The target was a carboxypeptidase-like protein from Flavobacterium, possibly a single domain of it: MKYFLVFFFLILLTSCDGVQEASGMIVDLETKKPLDKVAIKIAEDDLIYSDKNGYFELFRVTGFAFSNNDLTVILSKDNYETDTITIKNGDDKLIKMSRVE

The starting binder was a nanobody of 123 residues: EVQLLESGGGEVQPGGSLRLSCAASGFTLSDYEMSWYRQAPGKQREWVSTINVRGLKLYAESVKGRFTISRDNAKNTLYLQMSSLRAEDTAVYYCARTDPDNPSINPDNADVWGQGTLVTVKP

Predicted structure:
């Protein structure tokens, strides 16, 4: 009984995967036009692109369900200032990017 | 033919609530990106909120947390639930349709506009 409760408690800790979800739209700050093909880097190896309408969706499985799993992303596109932002987990965000000039 | 008709505007005290409706005719509302804009006297028309074809909802920072965009596909009607209203929310509110193939929050990209409904938040 004692070892069963300890084992059951450990299973609960290791089986609680968290998720990171975010979505949004990326536009030019001044014109408000959607920006396609914006590179969105989430982690060292995770890279996605905004679609033709400036939308993106992020979904990742994490190892922890207890913490606030906000997403920090790096946004880049030719002729735009590279930006680093934090998106609250589960939020939808309008992102405005500035041209380099 | 293709029309948008806003209703639900009126006078309200600060902190009050209003629900705006935008009845669409001549097209299926859920096939398009739908937006609310507003224009205060002497100011440019500004974007308030958008709902895209997948149901993603976006808000201007000035209204986020106070306003909720929604749609009822059975009634072909767009809604804006406004709460915690402030004097700076006084404006004519417009609904607008944007082709989902080239969406933008820039008002120049909307192809159908309603005639607007006035919201006045009295001091």
């Amino acid at each position: 009984m004692k070892y069963f409760l300890v084992f059951f408690f450990l299973i609960l800790l290791t089986s609680c995967d968290g998720v990171q979800e975010a979505s949004g739209m990326i536009v030019d700050l001044e014109t408000k036009k959607p920006l396609d093909k914006v590179a969105i880097k989430i982690a060292e190896d995770d890279l996605i692109y905004s679609d033709k309408n400036g939308y993106f969706e992020l979904f990742r499985v994490t190892g922890f369900a207890f913490s606030n799993n906000d997403l920090t992303v790096i946004l880049s596109k030719d002729n735009y200032e590279t930006d680093t932002i934090t998106i609250k987990n589960g939020d939808d965000k309008l992102i405005k990017m500035s041209r380099v000039e | 033919e293709v029309q948008l008709l806003e209703s639900g505007g009126g006078e309200v005290q600060p902190g009050g609530s209003l629900r705006l409706s935008c009845a669409a005719s001549g097209f299926t509302l859920s096939d398009y990106e739908m937006s609310w804009y507003r224009q205060a006297p002497g100011k440019q028309r500004e974007w308030v909120s958008t709902i895209n074809v997948r149901g993603l909802k976006l808000y201007a920072e000035s209204v986020k947390g106070r306003f909720t965009i929604s749609r009822d596909n059975a009634k072909n009607t767009l809604y804006l639930q406004m709460s915690s209203l402030r004097a700076e929310d006084t404006a004519v509110y417009y609904c607008a349709r944007t082709d989902p193939d080239n969406p933008s929050i820039n008002p120049d990209n909307a192809d159908v506009w309603g005639q607007g409904t006035l919201v006045t938040v009295k001091p």

Residues are numbered sequentially along each chain, not by an antibody scheme. The site's strands offered nonpolar surface at target Met25, Val27, Tyr55 and Leu94, alongside the charged Glu57, Asp91, Asp92 and Lys93. Its loops carried Lys32, Lys33, Lys52 and Asn53, among others.

All structures and binding effects described here were computed, not measured. Each variant was made from the parent sequence, meaning the best design up to that point. The first parent had no reliably predicted binding pose.

Under the edit Asn52 to Tyr, in the binder's CDR2 loop, predicted binding was worse. A small amide became a large aromatic ring, but neither design could be placed confidently on the target, so contacts could not explain the difference.

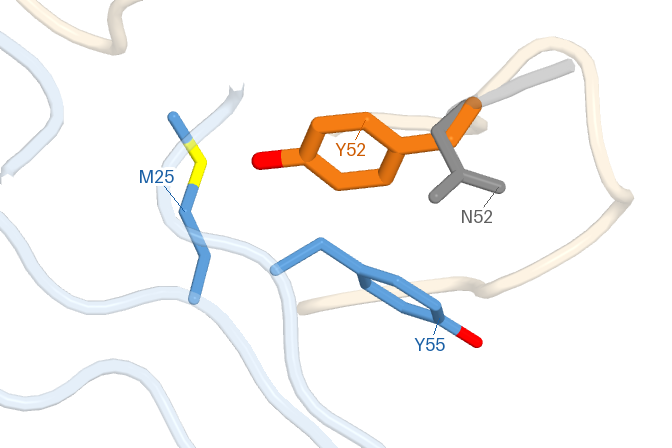
Binder Asn52 to Tyr near target Met25 and Tyr55, with the old side chain gray, the new one orange and target residues blue. Dashes in these pictures mark polar contacts in a single prediction; some don't hold up in repeat predictions, and the text doesn't count them.

With Asn109 to Asp in place in CDR3, the binder was predicted to outbind the parent sequence. A defined pose emerged, in which Asp109 formed a salt bridge with target Lys33. The two side chains are similar in shape, so the added negative charge probably supplied the benefit. The edit was kept.

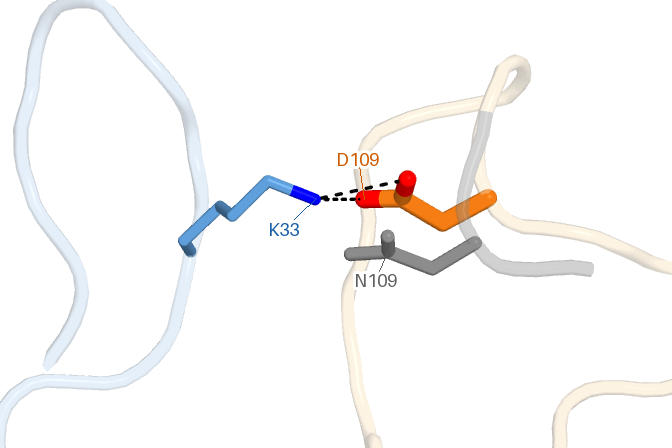
Binder Asn109 to Asp beside target Lys33.

Per the model, Leu56 to Asn together with Leu58 to Tyr, both in CDR2, probably impaired recognition of the target. Leu56 had rested against target Gly24, Tyr55 and Asp92, whereas Asn56 retained only Asp92. Tyr58 kept the leucine's contacts with target Met25, Asp92 and Lys93, reached Gly24 and Tyr55, and hydrogen-bonded to Ser23. These additions apparently failed to compensate, although neither edit could be blamed alone.

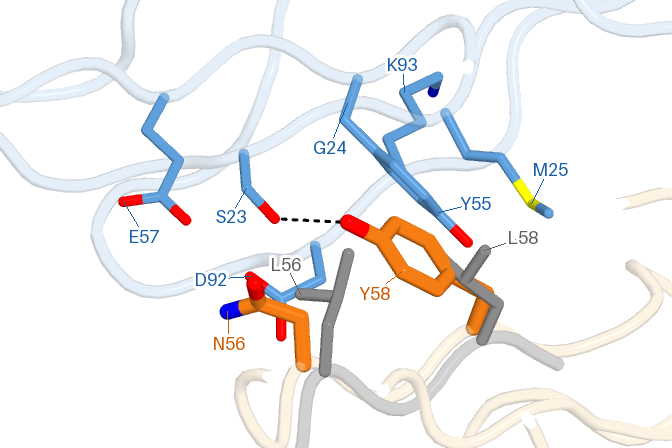
Binder Leu56 to Asn and Leu58 to Tyr among target Ser23, Gly24, Met25, Tyr55 and Asp92.

Checked in silico, Leu58 to Val looked like a major downgrade, and the pose became uncertain. Valine is also hydrophobic, but was probably too short to reproduce leucine's packing against target Met25, Asp92 and Lys93.

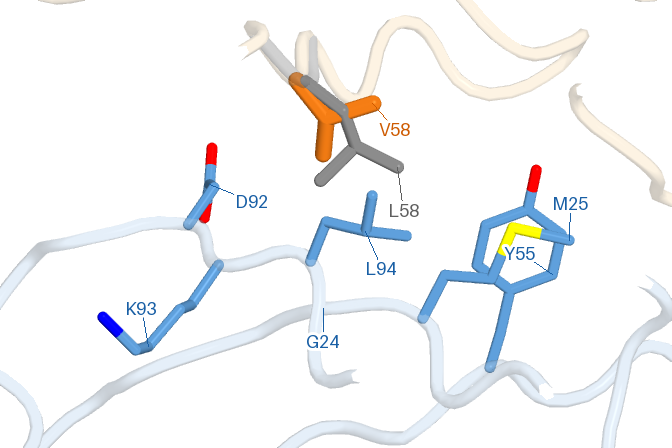
Binder Leu58 to Val, overlaid on the parent's pose near target Met25, Asp92, Lys93 and Leu94.

Once Leu56 to Pro and the CDR3 edit Ser104 to Arg were made, the binder was expected to grip far more loosely, with no dependable pose. Proline may have distorted the loop that met target Gly24, Tyr55 and Asp92. Arginine brought positive charge where serine had grazed target Met25, Lys32 and Lys33. Either edit could have been responsible.

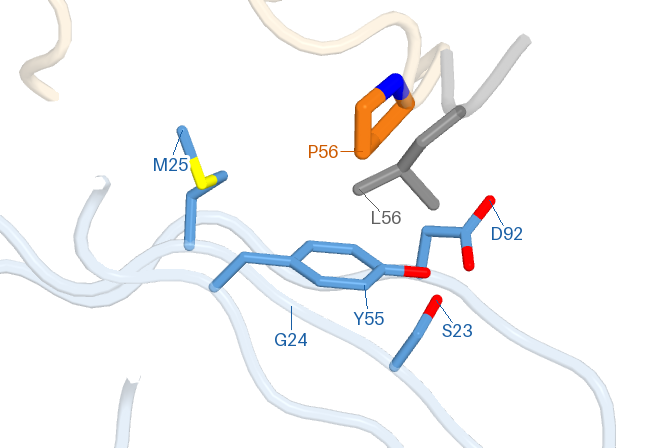
Binder Leu56 to Pro near target Gly24, Tyr55 and Asp92.

By the model's reckoning, the Arg54 to Lys variant was about as good a binder as the parent sequence. This CDR2 arginine had formed a salt bridge with target Glu57, which lysine only brushed. Retaining a positive charge nearby may have sufficed, or the bridge may have contributed little. Arg54 stayed.

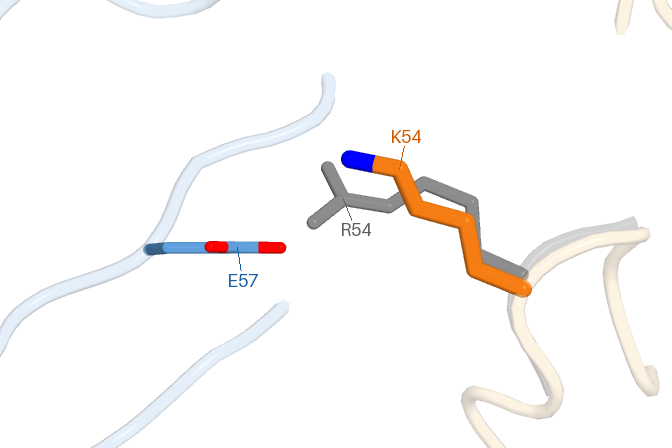
Binder Arg54 to Lys beside target Glu57.

Under Ser104 to Asp, computed binding was far worse, and the binder could no longer be placed reliably. An acid might have seemed suited to target Lys32 and Lys33, and serine's light contacts did not explain the loss. This part of CDR3 may have needed a small, neutral residue.

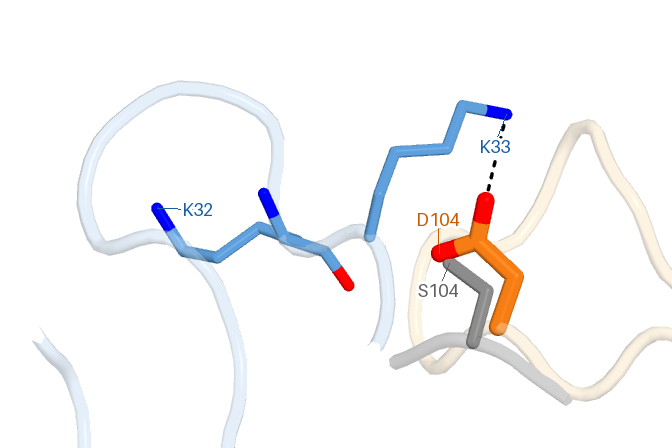
Binder Ser104 to Asp near target Lys32 and Lys33.

With Leu56 to Lys and the CDR3 edit Pro100 to Leu in place, the modelled binder fell far short of the parent sequence and lacked a clear pose. Lysine put a charge where leucine had packed against target Gly24, Tyr55 and Asp92. Pro100 had only skimmed target Asn53, but may have stiffened its own loop. The two effects could not be separated.

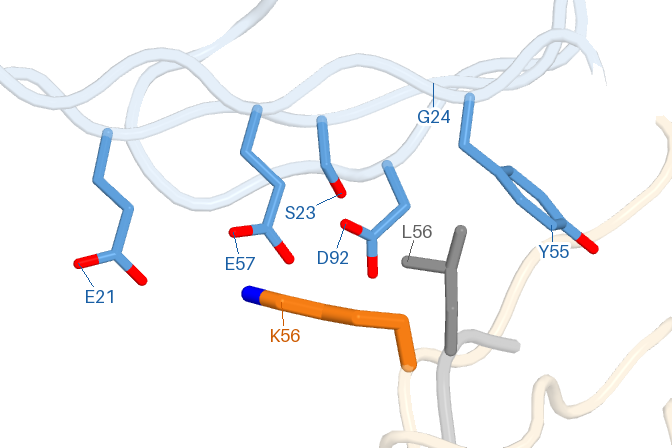
Binder Leu56 to Lys near target Gly24, Tyr55, Glu57 and Asp92.

Per the model, Ile105 to Arg in CDR3 probably impaired recognition severely, leaving no trustworthy pose. Isoleucine had lain against target Lys32 and Leu94. A long cationic side chain was presumably a poor partner for both the lysine's charge and the leucine's hydrocarbon surface.

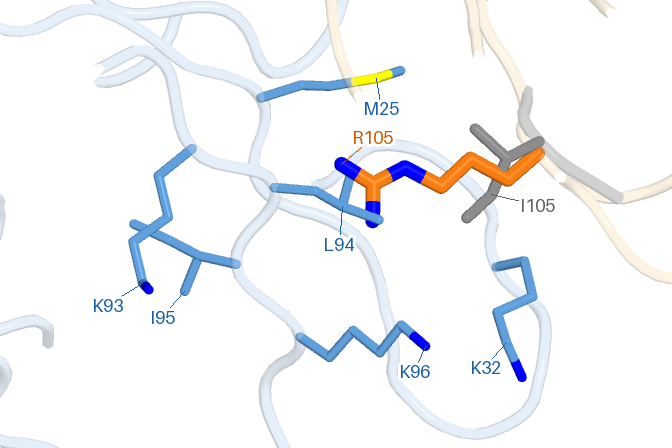
Binder Ile105 to Arg, overlaid on the parent's pose near target Met25, Lys32 and Leu94.

Assessed computationally, Glu33 to Val in CDR1 looked like a major upgrade. Glutamate had packed against target Tyr55 and hydrogen-bonded to it, while valine scarcely reached it. Elsewhere, binder Leu56 gained contact with target Ser23, and binder Ile105 formed a backbone-to-backbone hydrogen bond with target Lys32. Stripping water from the glutamate may have cost more than its hydrogen bond repaid. Val33 joined Asp109 in the parent sequence.

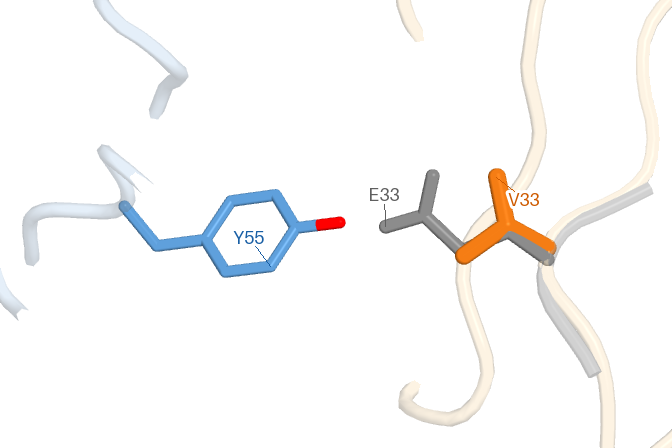
Binder Glu33 to Val beside target Tyr55.

Once Leu58 was changed to Phe, the predicted grip was far looser than the parent's. The ring reached target Gly24 and Tyr55 but gave up Leu94, which Leu58 touched in this parent. Binder Leu56 also lost target Ser23, Gly24 and Tyr55, suggesting that the ring had crowded out its neighbor.

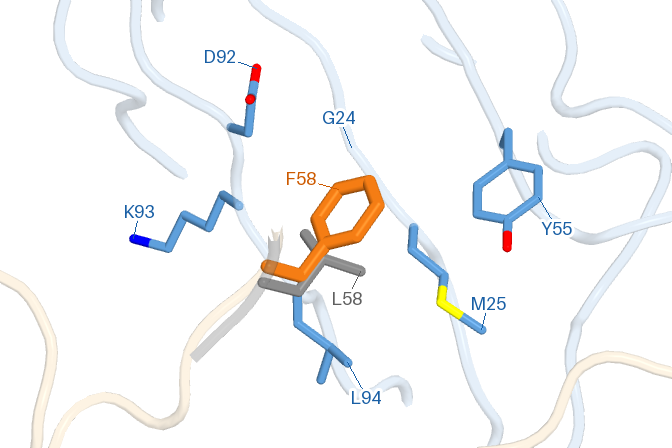
Binder Leu58 to Phe among target Gly24, Met25, Tyr55 and Leu94.

By the model's reckoning, the Asp109 to Thr variant was a much weaker binder. The salt bridge to target Lys33 vanished, and threonine found no lasting contact. The backbone bond between binder Ile105 and target Lys32 also disappeared, so the charge pair had probably helped hold this stretch of CDR3 in place.

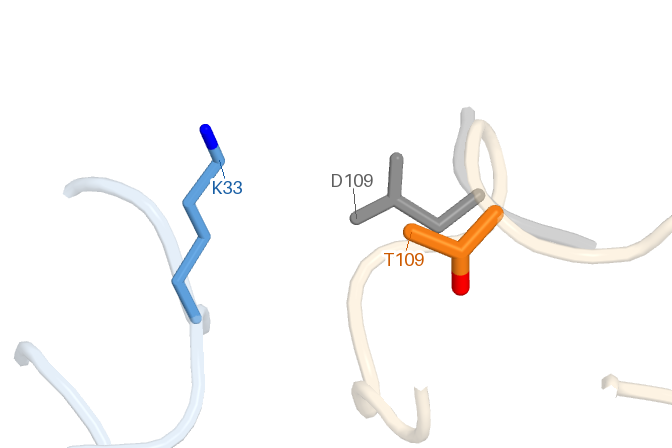
Binder Asp109 to Thr beside target Lys33.

Under Leu58 to Val, now made in the parent carrying Val33, predicted binding was far worse. This time a pose was available: valine touched target Leu94 but lost Met25, Asp92 and Lys93, consistent with insufficient reach. A salt bridge from binder Glu61 to target Lys93 was lost too.

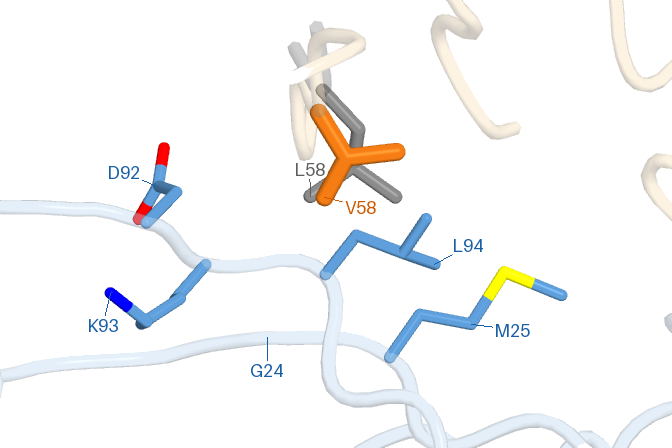
Binder Leu58 to Val near target Met25, Asp92, Lys93 and Leu94.

With Leu58 to Glu and the CDR3 edit Asn102 to Thr in place, the binder was predicted to underperform the parent by a wide margin, and its pose was unresolved. Glutamate introduced an acid into a packing position near target Asp92, a plausible source of repulsion. Asn102 had made only glancing contact with target Asn53, but its replacement could also have mattered.

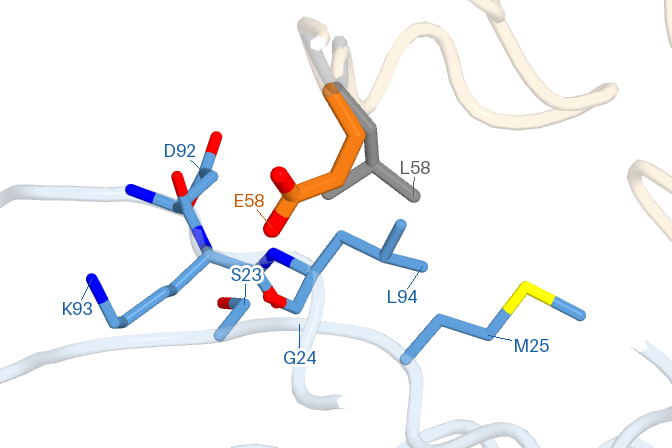
Binder Leu58 to Glu, overlaid on the parent's pose near target Met25, Asp92 and Lys93.

Per the model, Val53 to Leu in CDR2 together with Ile105 to Leu probably enhanced recognition. Binder position 53 made no persistent target contact before or after. Leu105 kept the backbone bond to target Lys32 but packed against Val27 and Leu94 instead of that lysine, a plausible improvement in hydrophobic fit. Binder Pro103 gained contact with target Pro34, while binder Ser104 traded a hydrogen bond to the target's Lys32 backbone for packing against Lys33. Neither edit was tested alone, and both were carried forward.

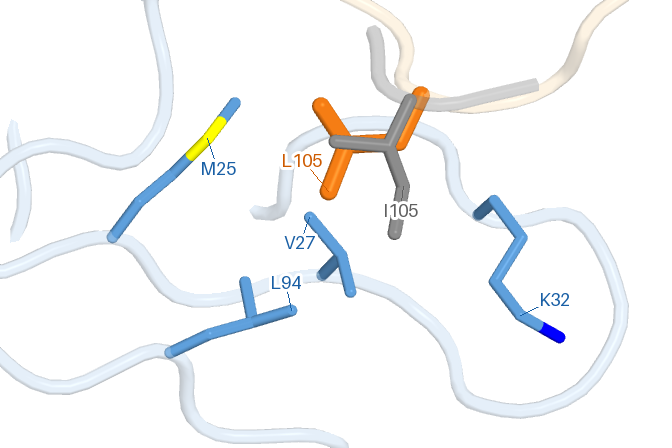
Binder Ile105 to Leu among target Met25, Val27, Lys32 and Leu94.

Checked in silico, Leu105 to Met looked like a downgrade. Methionine preserved the backbone bond and the contact with target Leu94, but lay against Met25 instead of Val27. Binder Ser104 reverted to its earlier hydrogen bond and left target Lys33. Leucine's branched tip may have fitted this patch better than a flexible, unbranched chain.

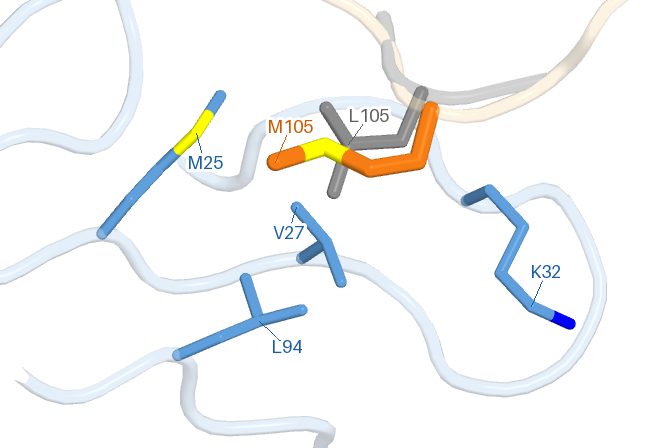
Binder Leu105 to Met among target Met25, Val27, Lys32 and Leu94.

Once Leu58 to Phe was made in this newer parent, the binder was expected to grip more loosely. The ring kept all of leucine's partners, including target Leu94, and added Gly24 and Tyr55. Binder Leu56 again lost those same residues, suggesting that the two positions competed for one surface.

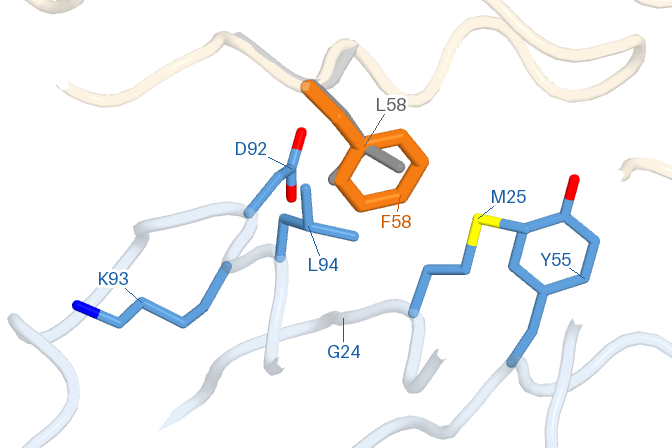
Binder Leu58 to Phe near target Gly24, Tyr55, Asp92 and Leu94.

The best design combined Glu33 to Val, Val53 to Leu, Ile105 to Leu and Asn109 to Asp. It had a confidently modelled interface and was predicted to bind far better than the start.

Its sequence was: EVQLLESGGGEVQPGGSLRLSCAASGFTLSDYVMSWYRQAPGKQREWVSTINLRGLKLYAESVKGRFTISRDNAKNTLYLQMSSLRAEDTAVYYCARTDPDNPSLNPDDADVWGQGTLVTVKP

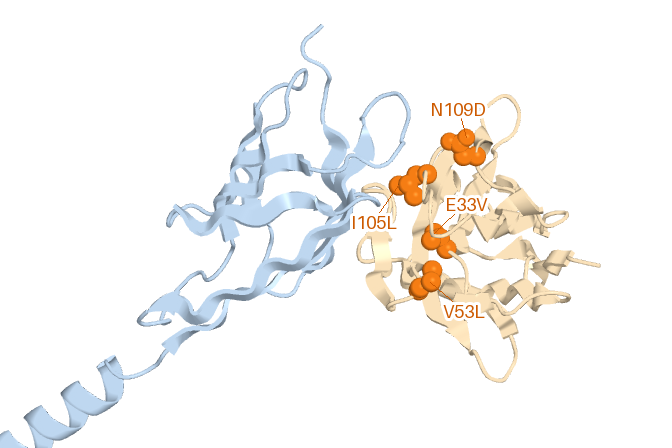
The final complex, with the target pale blue, the binder pale orange and side chains that differ from the start as orange spheres.

For this target, the predictions favored aliphatic side chains of closely matched size against the strands: binder Leu56 on target Gly24 and Tyr55, binder Leu58 on target Met25 and Asp92 through Leu94, and binder Leu105 on target Val27 and Leu94. They also favored an acid at binder position 109, facing target Lys33, and valine over glutamate at binder position 33. Binder Trp47 and Pro103 added packing, and binder Lys64 and Asp101 paired with target Asp91 and Lys52, respectively, although these positions were never varied. Binder position 54 accepted either arginine or lysine.

The predictions disfavored shorter or aromatic residues at binder position 58, aspartate at 104, and arginine or methionine at 105. Replacing Leu56 also fared poorly, though it was tested only alongside other edits. Overall, they favored side chains that fitted the surface without displacing their neighbors over those that merely touched more of it.